Scientist: The target is an unannotated protein from a freshwater metagenome, possibly just one domain of it: MIKNGIATYPVLGVSIDMKYEGDGALISKSDKAILPGGPAALAGLKGGDIITKFEGRTINSAEELIVAIRAKSVGDKAVLTYIRNGVTSTATVTLQAGK

The starting nanobody, numbered sequentially along its chain, is: EVQLLESGGGLVQPGGSLRLSCAASGRTFSLQDIGWFRQAPGKGREFVATINWSGRTTYYGDSVKGRFTISRDNSKNTAYLQMNSLRAEDTAVYYCAAGFLDFGGPSDPELYAYWGQGTQVTVSS

The two are predicted to dock like this:
Amino acid sequence: MIKNGIATYPVLGVSIDMKYEGDGALISKSDKAILPGGPAALAGLKGGDIITKFEGRTINSAEELIVAIRAKSVGDKAVLTYIRNGVTSTATVTLQAGK
Amino acid sequence: EVQLLESGGGLVQPGGSLRLSCAASGRTFSLQDIGWFRQAPGKGREFVATINWSGRTTYYGDSVKGRFTISRDNSKNTAYLQMNSLRAEDTAVYYCAAGFLDFGGPSDPELYAYWGQGTQVTVSS
């Protein structure tokens, strides 16, 4: 187990439903899909939200969202677009270090 | 779609060791967190260990901490569970699971989207 030199990586604090086949990235509907106190929680994202843009880039899949998050740095602000109950909204998150 | 196949189970004496492998198909392995869970007859699934997509963050269930080591080799699309100092209570079917957990280490099986079919580990004298 590496103790020193462990790199931090940016996280949004969500679990993504990998089996969702529609456009966008679906946050899992489990009540545990949103990390308490994490970027998504602080921005008001909820399980069942479908993320369709990240920093102006269209998100068509879970993989695209994961790659987009991992291209950022810890502490970066990012604007997301999401759909909830058919209504499109935006949120600004501040990415945190993964534990 | 991801398919996971566990291997390396078998019969071992108490105090012995086994190394389980979880071979993944599909091109997204290096994006996924990998967990190991186990289920003994008549019991629910118990969290064993998880390793994040980069391989740098690991978590262990209390009953296996210090005895089991999870690792991964993204070049081979494979995760491993090294099980040392095995005990009778480690007898179970062991499952690997994959998910996009983006906050490291959750022990909740409902957060994992893909599951293998399991490999039997039996610890018996």

Colleague: Every structure here is modeled, and every verdict on binding is a prediction drawn from those models, not a measurement.

Scientist: What does Phe100Leu in the binder's CDR3 do?

Colleague: It is predicted to be strongly advantageous and becomes the working design. Phenylalanine touches the target's Ile16, Met18, Ala62, Glu63 and Ile66. Leucine keeps the backbone hydrogen bond with Ile16 and rests against Met18 and Ala62, while binder Leu111 gains contact with target Ala33. A compact side chain may fit this mostly nonpolar patch better, despite touching less of it.

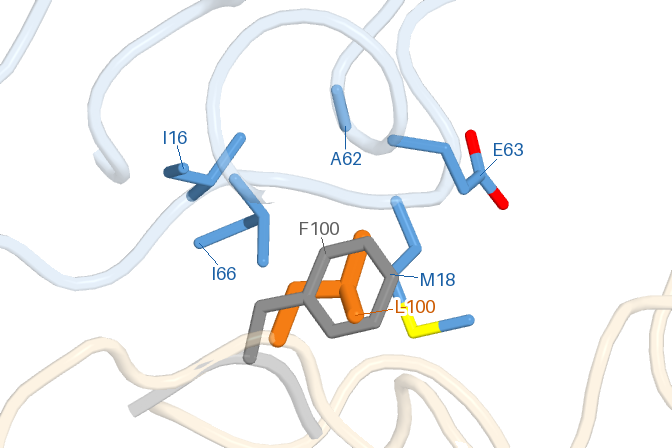
Phe100Leu is shown with target Ile16, Met18, Ala62, Glu63 and Ile66, with the old side chain gray, the new one orange and the target blue. In every panel, a dashed line is a polar contact in that particular model; the description keeps to bonds found in a majority of the models.

Scientist: And Tyr114Leu, further along CDR3?

Colleague: That variant ranks lower, so tyrosine stays. The ring lies against the target's Met18 and Lys19, whereas leucine finds no lasting contact. It probably lacks the reach to cover those long side chains.

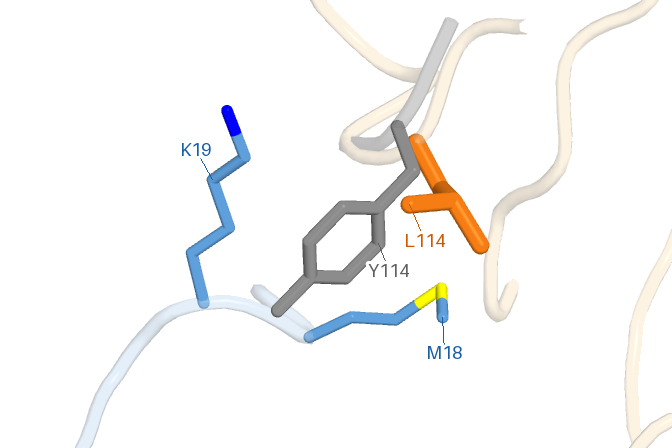
Tyr114Leu is shown with target Met18 and Lys19.

Scientist: How does Gln32Trp in CDR1 fare?

Colleague: It is predicted to be damaging, and glutamine is kept. Both residues touch target Met18, but with tryptophan, binder Leu100, Asp102 and Glu110 lose hydrogen bonds to target Ile16, Val14 and Ser30, respectively. The large ring may unsettle CDR3.

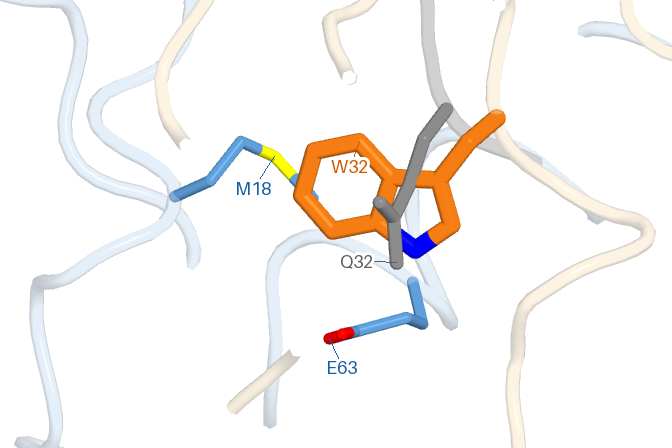
Gln32Trp is shown with target Met18 and Glu63.

Scientist: What about Gly104Ala in CDR3?

Colleague: It ranks higher and joins the working design. Glycine has no persistent contact, while alanine nestles against the target's Val14, Ala33, Ile34 and Leu35. Its methyl group plausibly fills a small hydrophobic hollow. Nearby contacts rearrange too, with binder Phe103 leaving target Gly13 and Val14 for Val11.

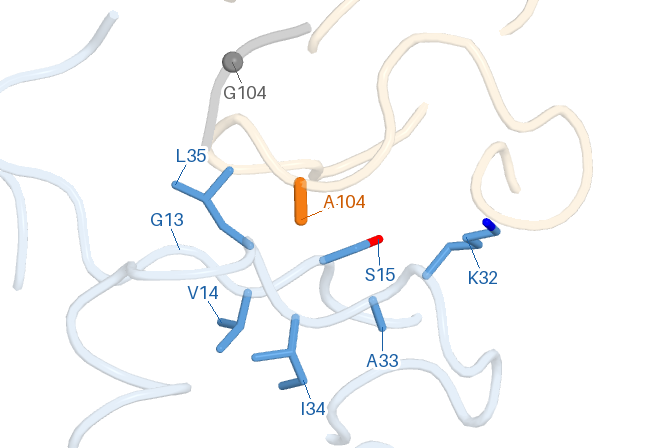
Gly104Ala is shown with target Val14, Ala33, Ile34 and Leu35, with the old binder laid onto the new pose.

Scientist: What happens with Leu100Tyr?

Colleague: The replacement is predicted to be damaging, so leucine remains. Tyrosine preserves leucine's backbone hydrogen bonds and its contacts with target Ile16 and Met18, and adds Ile66. However, binder Gln32 loses touch with Met18. As with phenylalanine, a ring may be too bulky here.

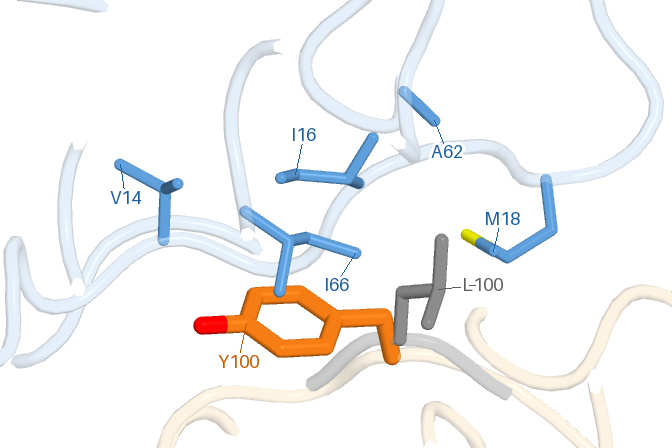
Leu100Tyr is shown with target Ile16, Met18, Ala62 and Ile66.

Scientist: And Leu100Arg?

Colleague: This also ranks below the working design. Arginine keeps leucine's contacts and reaches target Ile66, but brings a positive charge close to target Arg70. Repulsion may add to the cost of fitting a longer side chain.

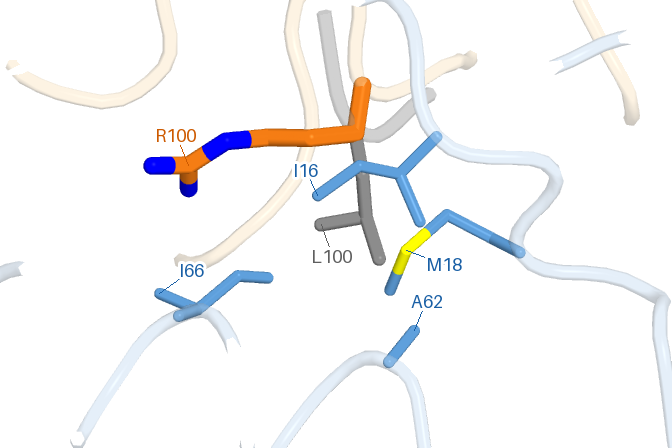
Leu100Arg is shown with target Ile16, Met18, Ala62 and Ile66.

Scientist: How about Leu100Trp?

Colleague: It ranks far lower, and leucine stays. Tryptophan retains the contacts with target Ile16 and Met18 and adds Ile66, but loses the backbone hydrogen bond to Ser15. The largest side chain giving the steepest drop suggests limited room.

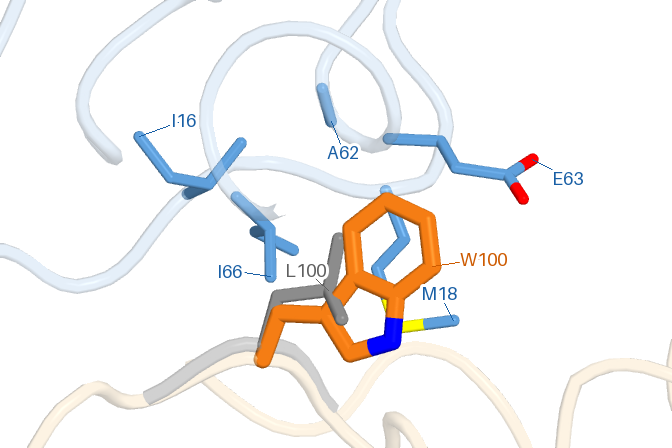
Leu100Trp is shown with target Ile16, Met18, Ala62, Glu63 and Ile66.

Scientist: What does Phe103Asp in CDR3 do?

Colleague: It is predicted to be advantageous and is carried forward. In the working design, phenylalanine lies against the target's Tyr9, Val11, Gly98 and Lys99. Aspartate keeps Val11 and forms a hydrogen bond with the backbone of Lys99, so a small polar group may suit this spot at the target chain's end. Binder Asp102 also gains contact with target Leu12 and Ile66, although binder Leu100 loses its bond to target Ser15.

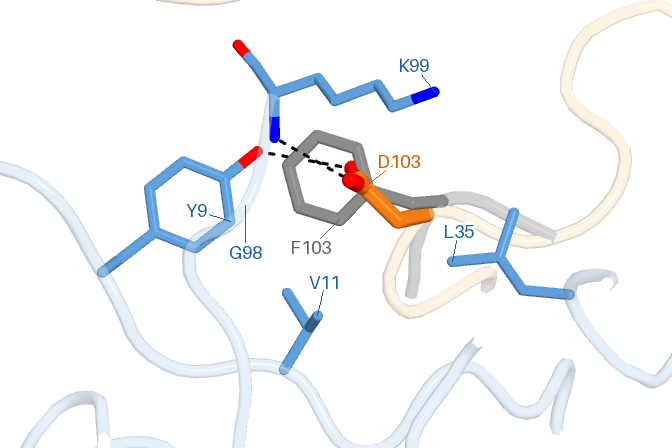
Phe103Asp is shown with target Tyr9, Val11, Gly98 and Lys99.

Scientist: And Asn52Gln, in CDR2?

Colleague: The ranking is essentially unchanged, and the working design keeps asparagine. In that design, asparagine has no consistent target contact, and the longer glutamine only grazes target Tyr9, apparently too lightly to matter.

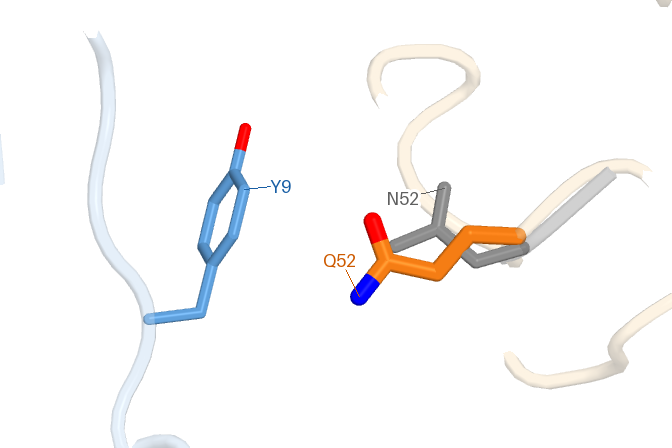
Asn52Gln is shown with target Tyr9.

Scientist: What comes of Leu101Asn in CDR3?

Colleague: It is predicted to be damaging and is not kept. Leucine merely brushes the target's Val14 and Ser15, whereas asparagine makes a hydrogen bond to Ser15. Yet binder Asp102 loses contact with target Ile66, and binder Ala104 with target Val14 and Leu35. The new bond seems not to repay the neighbors' lost packing.

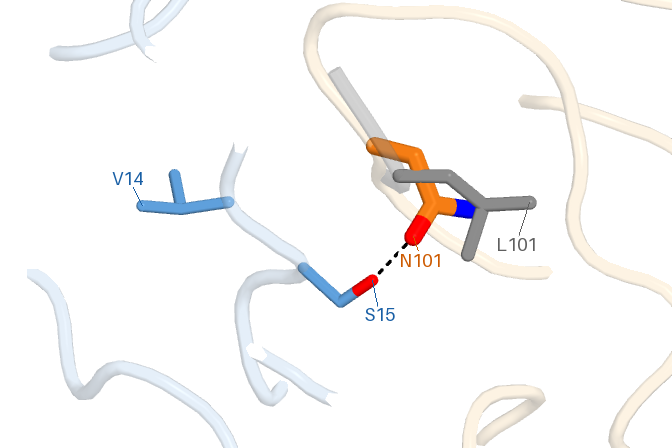
Leu101Asn is shown with target Val14 and Ser15.

Scientist: How does its neighbor respond to Asp102Ser?

Colleague: The variant ranks far lower, so aspartate stays. Aspartate bonds to the backbone of target Leu12 and Gly13 and touches Val11, Leu12 and Ile66, while serine holds only Gly13. A carboxylate can accept hydrogen bonds from neighboring backbone NH groups, which a short hydroxyl probably cannot match. Binder Arg27 also loses its hold on target Met18 and Glu63.

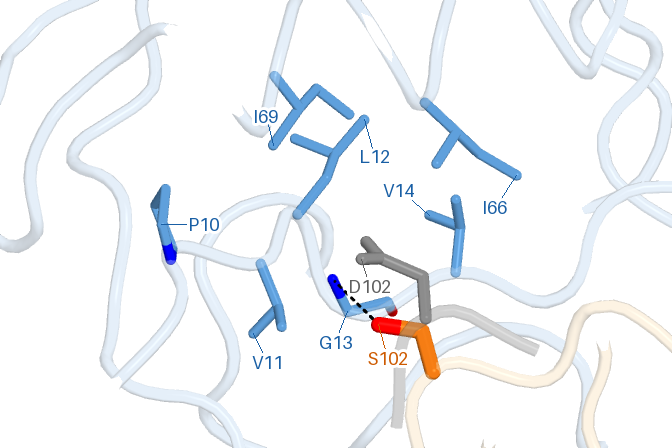
Asp102Ser is shown with target Val11, Leu12, Gly13 and Ile66.

Scientist: What about Arg56Tyr in CDR2?

Colleague: It is predicted to be tolerated, with no real gain, so arginine remains. Arginine only skims target Ile6, and tyrosine makes no lasting contact. This position appears peripheral.

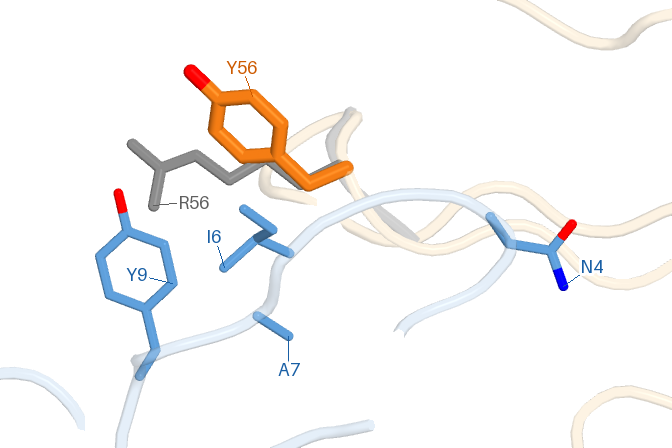
Arg56Tyr is shown with target Asn4, Ile6, Ala7 and Tyr9.

Scientist: And Leu111Asn in CDR3?

Colleague: That is predicted to be severely damaging and is left out. Leucine sits against the target's Ser15, Lys32 and Ala33, and asparagine holds none of them. The binder settles in a different position, with its Arg27 and Glu110 losing hydrogen bonds to target Met18 and Ser30. Leucine's nonpolar contact probably helps anchor the loop.

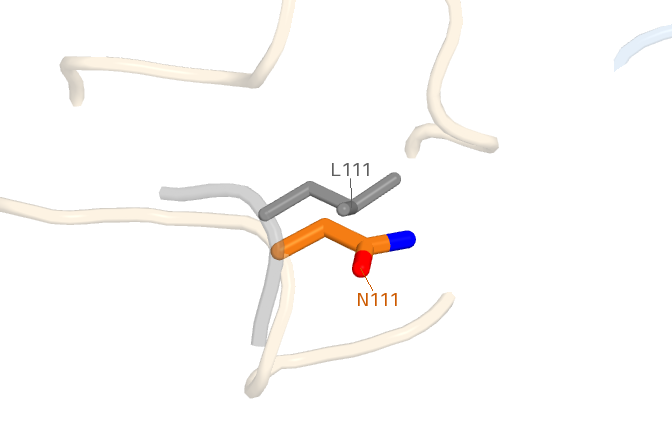
Leu111Asn is shown with the old binder laid onto the new pose, with no target residue close enough to be drawn.

Scientist: What does Leu100Phe do, now that Ala104 and Asp103 are in place?

Colleague: It ranks lower, so leucine is retained. Phenylalanine keeps leucine's contacts and adds target Glu63 and a backbone hydrogen bond to Ser15. But binder Arg27 loses its salt bridge with Glu63 and its contacts with target Met18. Again, extra bulk seems to cost more than it gains.

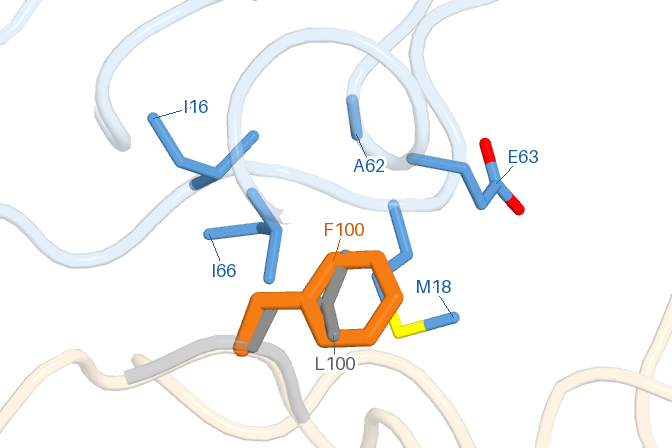
Leu100Phe is shown with target Ile16, Met18, Ala62, Glu63 and Ile66.

Scientist: How does Arg56Thr compare?

Colleague: It ranks level with the working design, which stays as it is. A faint contact with target Ile6 gives way to faint ones with Ala7 and Tyr9. Together with the tyrosine variant, this suggests that neither charge nor size matters much here.

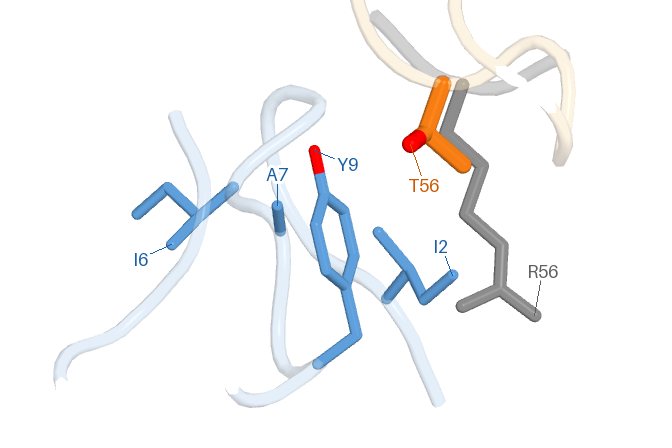
Arg56Thr is shown with target Ile6, Ala7 and Tyr9.

Scientist: And Leu101Lys?

Colleague: Lysine is predicted to be damaging and is not adopted. Like leucine, it only brushes target Val14 and Ser15, so its own contacts don't explain the drop. As with asparagine, binder Asp102 loses target Ile66, hinting that leucine supports the loop's shape.

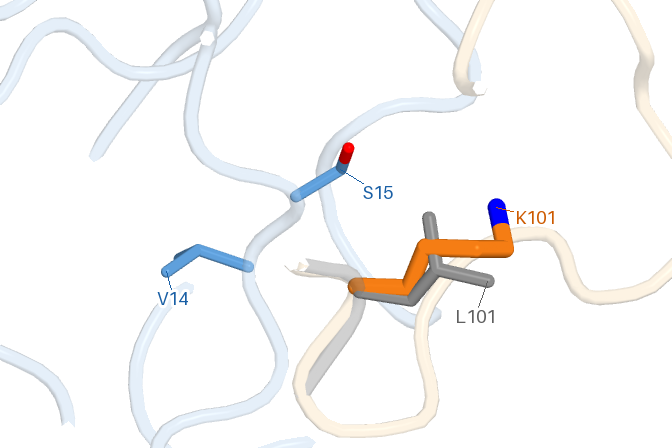
Leu101Lys is shown with target Val14 and Ser15.

Scientist: What happens with Leu111Trp?

Colleague: It ranks far lower, and leucine stays. The complex cannot be modeled reliably, so nothing can be said about what replaces leucine's contacts with target Ser15, Lys32 and Ala33. Given the asparagine result, the site may need a side chain that is both nonpolar and moderate in size.

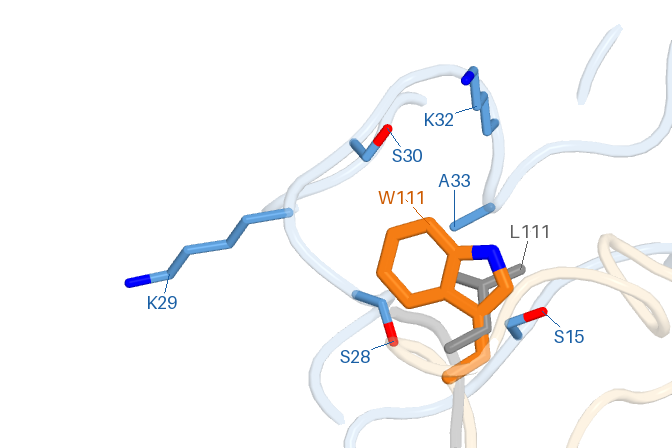
Leu111Trp is shown with target Ser15, Ser30, Lys32 and Ala33.

Scientist: Which design comes out best overall?

Colleague: The one combining Phe100Leu, Gly104Ala and Phe103Asp, which ranks far above the start and has a confidently predicted interface: EVQLLESGGGLVQPGGSLRLSCAASGRTFSLQDIGWFRQAPGKGREFVATINWSGRTTYYGDSVKGRFTISRDNSKNTAYLQMNSLRAEDTAVYYCAAGLLDDAGPSDPELYAYWGQGTQVTVSS

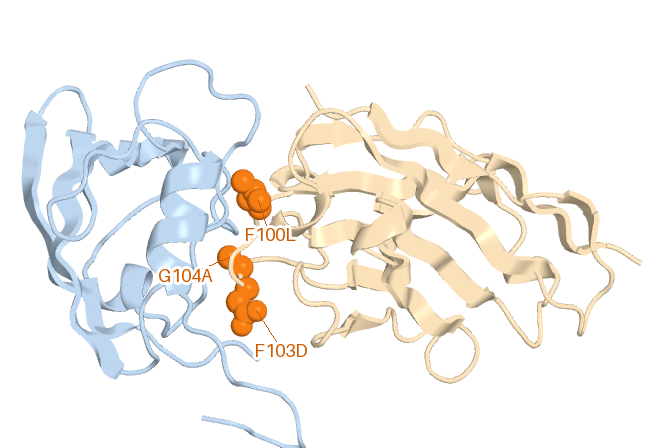
The whole final complex is shown with the target pale blue, the binder pale orange and the side chains that differ from the start as orange spheres.

Scientist: So what does this target want from a binder?

Colleague: The predictions favor a closely fitted CDR3. That means leucine at binder position 100, against target Met18, Ala62 and Ile66, and aspartate at 102, bonding to the backbone of target Leu12 and Gly13. They favor aspartate over phenylalanine at 103, beside target Lys99, and alanine over glycine at 104, beside target Val14 and Leu35. Binder Leu111 and Tyr114 appear to supply important packing around target Lys32 and Met18, respectively, and Leu101 seems to matter indirectly.

The modeled interface also includes salt bridges from binder Arg27 to target Glu63 and from binder Asp108 to target Lys32, though no variant replaces either. Binder positions 52 and 56 are indifferent to the replacements tried.

The predictions argue against rings or arginine at binder position 100, tryptophan at 32 or 111, polar side chains at 101 or 111, and trimming Asp102 or Tyr114. An added contact is a poor guide on its own, since it often comes with losses elsewhere in the interface.